# Remodelling a helical minibinder against cytidylate kinase

An arginine on a loop of the target stood out in this site, because the starting binder met it with a salt bridge, a backbone hydrogen bond and side-chain packing. The target was cytidylate kinase from Actinoplanes toevensis, and the binder was a 75-residue miniprotein that approached it with two helices and the loop between them. All structures and outcomes here were computed, so every change in binding is a prediction rather than a measurement.

Target sequence: MTGPRTVVLNGDLGSGKTTVSVALAERLGVRRVSIGDLYRQMAAEHGMTALQFNLHAELDDKIDHHIDQLQHDIAASGEPLVVDSRLAWHFFRGAYKVHLVTDPLVAARRVLGRPGGPVEQYTSIEDACTQLAARSESERQRFLTRYGADKTRLQNYDLICDTTSASPADIVTRIIECAAAPACFLDPHRVRQTSSTESDGEIVVLHQNPHFFAVCGGLRLDAAVRAGETLIPVQLVNEAEKVP

Starting binder: GEEREEKVRKALEAKTILLIKTLENLQDEADILQDMVDDKKRGLNLKGAAYIIKKMADDAEQAEFLVKRMKKEVE

That arginine was R192. Binder helix 2 ran past it and along the target loop to E198, while helix 1 reached from target D222, V225 and R226 to a second patch at I125 and E126.

## Step 1: Q62Y

The replacement Q62Y, in binder helix 2, came out far ahead of the starting design in the prediction. The glutamine had rested against target R192. The tyrosine kept that contact and added a hydrogen bond to the backbone of target Q193, although binder R42 lost its hydrogen bond to target T123. An aromatic ring offers arginine a broad face, and this, with the new bond, probably explained the gain. Q62Y was carried forward.

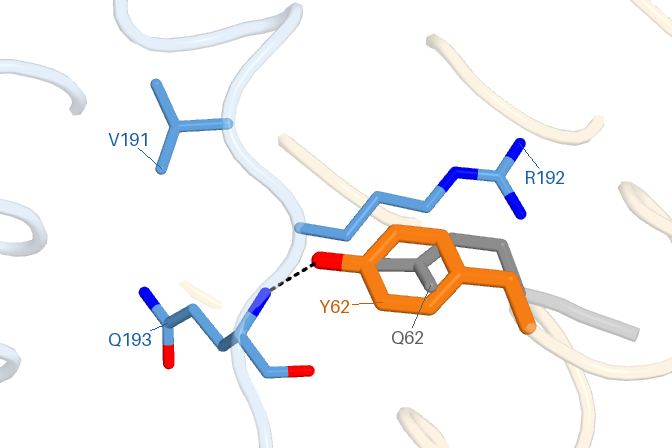
Q62Y beside target V191, R192 and Q193, with the old side chain gray, the new one orange and target residues blue. Throughout, dashed lines are the polar contacts of just the one model drawn; a bond that most other predictions lack is treated as absent in the text.

## Step 2: K10L

K10L, early in helix 1, came out level with the best design so far. The lysine had placed its positive charge near target R226. Leucine removed that charge while preserving the packing and the backbone hydrogen bond, which suggested that the repulsion had cost little. K10 stayed.

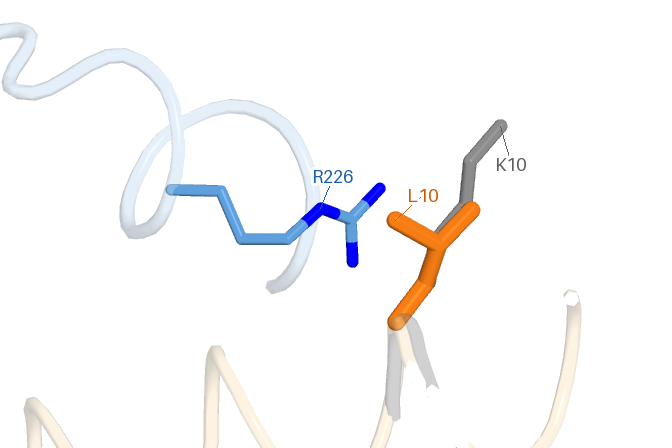
K10L next to target R226.

## Step 3: L18R and E73K

Pairing L18R in helix 1 with E73K near the end of helix 2 left the prediction about where it was. L18 had lain against target H189, Q193 and V225. The arginine exchanged H189 for L221 and hydrogen-bonded to the target backbone at P188 and V191. K73 turned a like-charge approach to target E198 into a salt bridge, and binder K15 also paired with E198. However, binder R69 lost its packing against E198 and its bond to the backbone of target T194. Gains and losses may have cancelled, and neither replacement was kept.

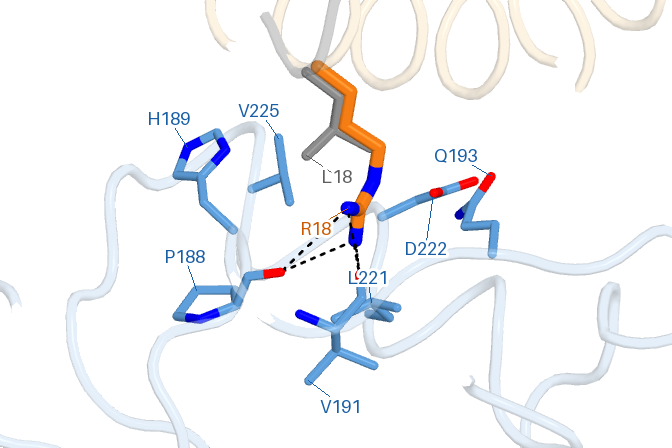
L18R among target P188, H189, V191, Q193, L221 and V225.

## Step 4: I17K

With I17K in helix 1, the design came out behind in the prediction. Isoleucine had sat against target V225. Lysine still did, and it also reached target R226 and hydrogen-bonded to its backbone, while binder R42 regained its bond to target T123. The added contacts did not account for the setback. Possibly a branched hydrocarbon suited the valine better than a flexible, charged chain beside an arginine. I17 was retained.

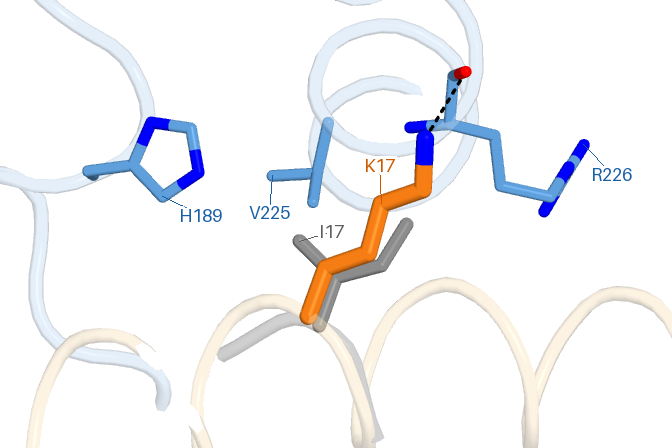
I17K with target H189, V225 and R226.

## Step 5: R42K

R42K, in the binder's connecting loop, made no clear difference to predicted binding. In the best design so far, the arginine formed a salt bridge with target D127, whereas the shorter lysine only grazed T123. That bridge apparently contributed little, consistent with R42 changing partners between models. The replacement was dropped.

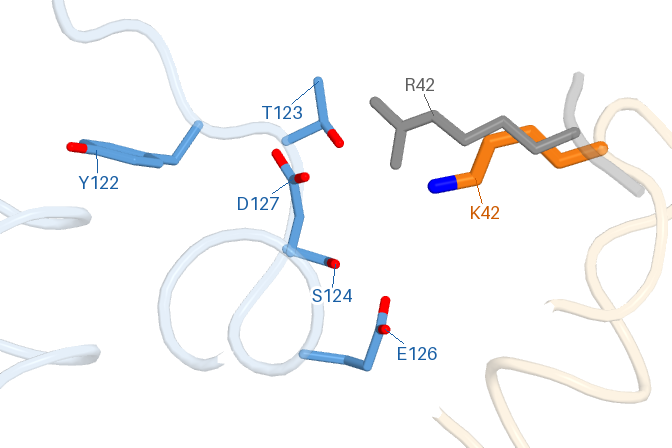
R42K near target T123, S124, E126 and D127.

## Step 6: K10L and E73K

Together, K10L and E73K finished even with the best design so far. L10 preserved the contacts with target R226 without the like charge, and K73 formed a salt bridge with target E198. Binder R69 again lost its bond to the backbone of target T194. Relieving both repulsions brought no predicted benefit, perhaps because water screens charges near the helix ends. Neither was adopted.

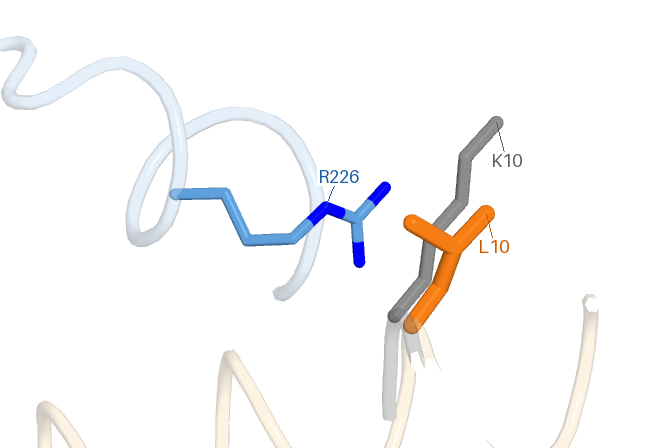
K10L and the neighbouring target residue R226.

## Step 7: M36Q

The prediction put M36Q, late in helix 1, far ahead. Methionine had simply leaned on target E126, whereas glutamine hydrogen-bonded to it. Nearby, binder R42 gained a salt bridge with E126 and contact with target S124, and binder Y51 reached target T130. Farther away, binder R69 lost its packing against target E198. An amide can donate a hydrogen bond to a carboxylate, as methionine cannot, so it likely suited this acidic patch better. M36Q joined Q62Y in the best design so far.

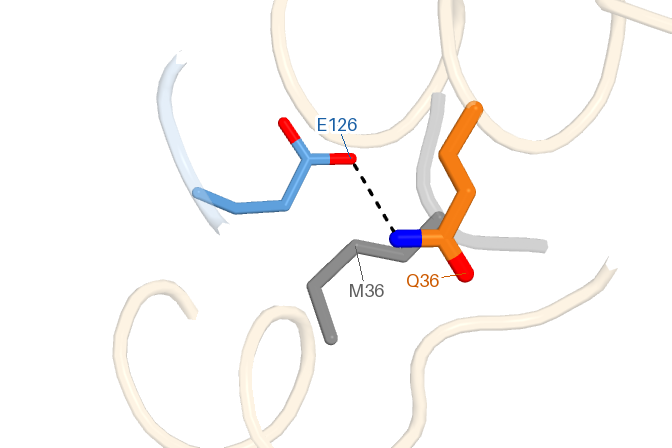
M36Q facing target E126.

## Step 8: L18R

Tried alone, L18R came out neither ahead nor behind. The arginine gave up leucine's contact with target H189, touched L221 and bonded to the backbone of V191. Meanwhile binder K15 lost its hold on target Q193, and binder K55 its salt bridge with target D103. The longer side chain seemed to trade one set of contacts for another, and L18 remained.

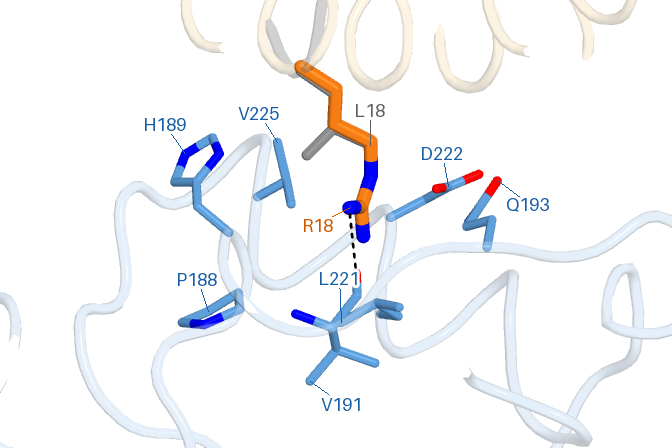
L18R surrounded by target H189, V191, Q193, L221, D222 and V225.

## Step 9: K10L and L18R

Combining K10L and L18R in helix 1 produced a tie in the prediction. L10 held target R226 as lysine had, and R18 bonded to the backbone of target P188 and V191. Binder I17 gained contact with R226, but binder K15 and Y62 no longer nestled against target Q193. There was no sign that the replacements helped each other, and both were set aside.

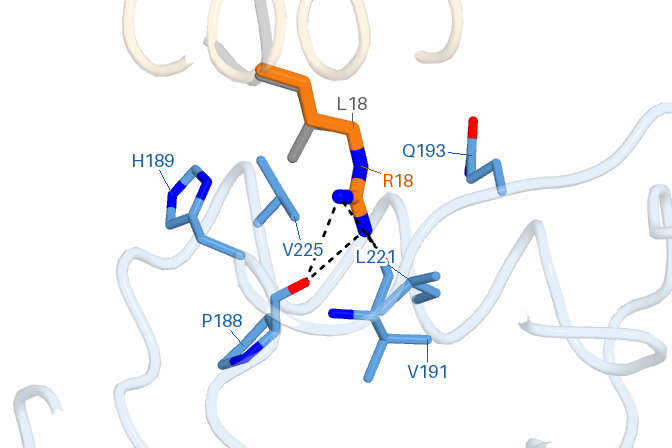
L18R with target P188, V191, Q193 and V225.

## Step 10: K21R and E29D

K21R and E29D, both in helix 1, came out far behind in the prediction. Arginine lay against target H189 as lysine had, and aspartate, like glutamate, only brushed target L105. The visible losses were elsewhere: binder R42 parted from target S124 and E126, and binder K15 lost packing against target Q193. These shifts did not clearly explain so large a drop from charge-preserving replacements, and neither could be blamed individually. Both were discarded.

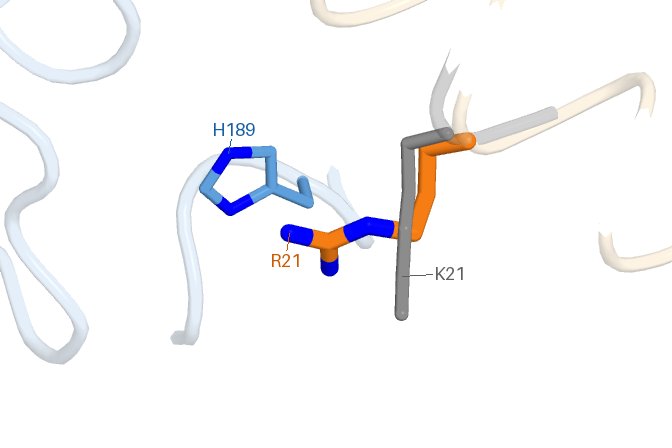
K21R beside target H189.

## Step 11: Y51V and D58E

In helix 2, Y51V with D58E left predicted binding essentially unchanged. The tyrosine had covered target C129 and T130, which the smaller valine scarcely reached. E58 kept the aspartate's hydrogen bonds with target R192 and H211 but not its packing against H211. Binder D28 lost a salt bridge with target R109, and binder K15 and L18 eased away from target Q193. The interface seemed to tolerate these losses, but the pair was not kept.

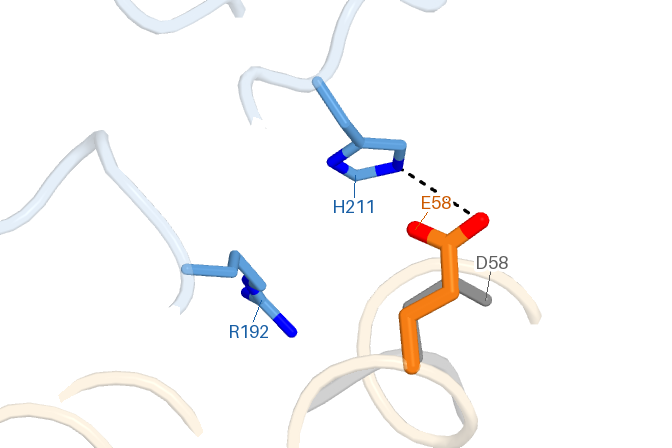
D58E with target R192 and H211.

## Step 12: E73K

On its own, E73K came out level with the best design so far. A salt bridge with target E198 replaced the like-charge pairing, and no other contact changed. This isolated test suggested that the charge near the binder's C-terminus mattered little. E73 stayed.

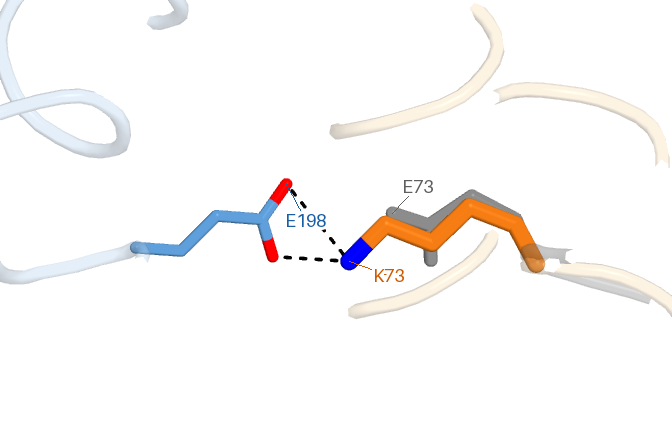
E73K opposite target E198.

## Step 13: T22I and K55R

The design carrying T22I in helix 1 and K55R in helix 2 came out ahead in the prediction. T22 had made no lasting target contact, and isoleucine only skimmed R192. R55 kept the lysine's salt bridge with target D103 and its contact with L105. Binder K15 and L18 lost packing against target Q193, as did binder Y51 against target T130.

The contacts did not explain the gain. Isoleucine generally favors a helix more than threonine does, and arginine can engage a carboxylate more fully than lysine, but neither replacement was tested alone. Both were carried forward.

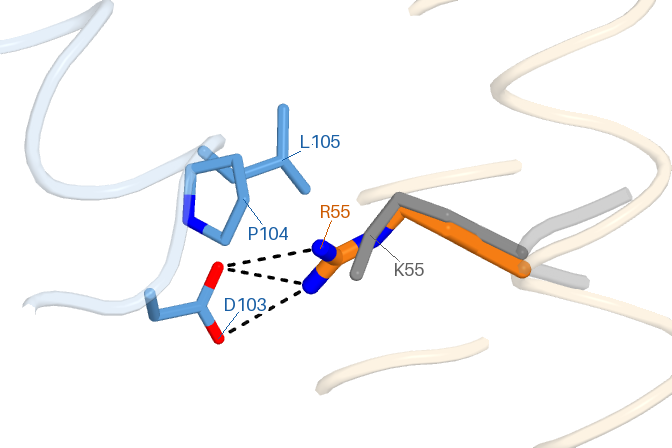
K55R near target D103, P104 and L105.

## Step 14: Y62R

Y62R, in helix 2, fell far behind the best design so far. The tyrosine had lain across target R192 and Q193 and bonded to the Q193 backbone. The variant could not be placed reliably on the target, so its contacts were unknown. Losing the ring and bringing a positive charge next to R192 was a plausible cause, and fitted tyrosine's earlier advantage over glutamine. Y62 was retained.

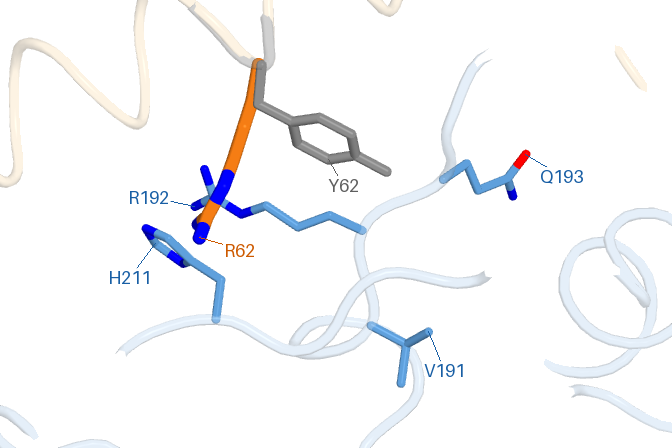
Y62R laid onto the earlier design's pose, with target V191, R192, Q193 and H211.

## Step 15: N45Q

The loop replacement N45Q came out far behind in the prediction. Asparagine had made only glancing contact with target E126 and D127, yet the glutamine variant yielded no trustworthy binding arrangement. Such faint contacts offered no explanation. Asparagine adopts turn conformations less accessible to glutamine, so it may have been shaping the binder's loop. N45 stayed.

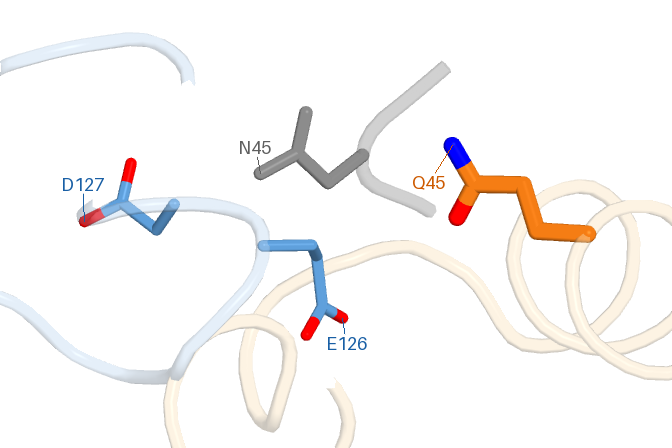
N45Q superimposed on the earlier design's pose, near target E126 and D127.

## Step 16: K15H

K15H, in helix 1, ended on a par with the best design so far. Lysine had formed a salt bridge with target D222 and a hydrogen bond to Q193, while histidine made only a hydrogen bond to D222. A polar partner for D222 was perhaps enough, without a full charge. The replacement was not adopted.

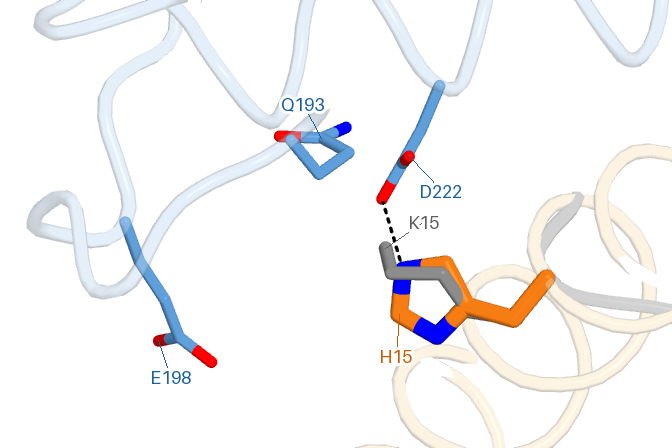
K15H among target Q193, E198 and D222.

## The final design

The best design overall came from step 13. It carried T22I, M36Q, K55R and Y62 in place of Q62, came out far ahead of the start in the prediction, and had a confidently modelled interface.

Final binder: GEEREEKVRKALEAKTILLIKILENLQDEADILQDQVDDKKRGLNLKGAAYIIKRMADDAEYAEFLVKRMKKEVE

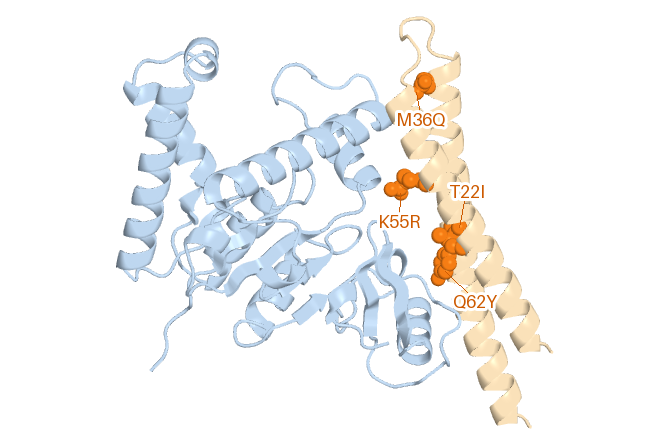
The whole final complex, with the target pale blue, the binder pale orange and side chains that differ from the start as orange spheres.

## What this target wanted from a binder

The predictions most clearly favored a tyrosine at binder position 62, lying against target R192 and bonding to the Q193 backbone, and a hydrogen-bonding amide at position 36, facing target E126. They also favored isoleucine at 22 and arginine at 55 as a pair, with the latter beside target D103 and L105.

Around these, binder I17 and L18 covered target V225, binder I32 met target L105 and I125, and binder F65 lay along target Q193 to S195. Binder D58 and D59 engaged target R192, although D59 was never varied.

The predictions argued against arginine at binder position 62, lysine at 17, glutamine at 45, and K21R combined with E29D. They gave no reward for relieving like charges at 10 and 73, or for extra bonds to the target backbone from 18. Overall, they favored an aromatic ring beside the target's loop arginine, a polar donor at its acidic patch and a hydrophobic side chain at binder position 17, with the binder's loop asparagine left in place.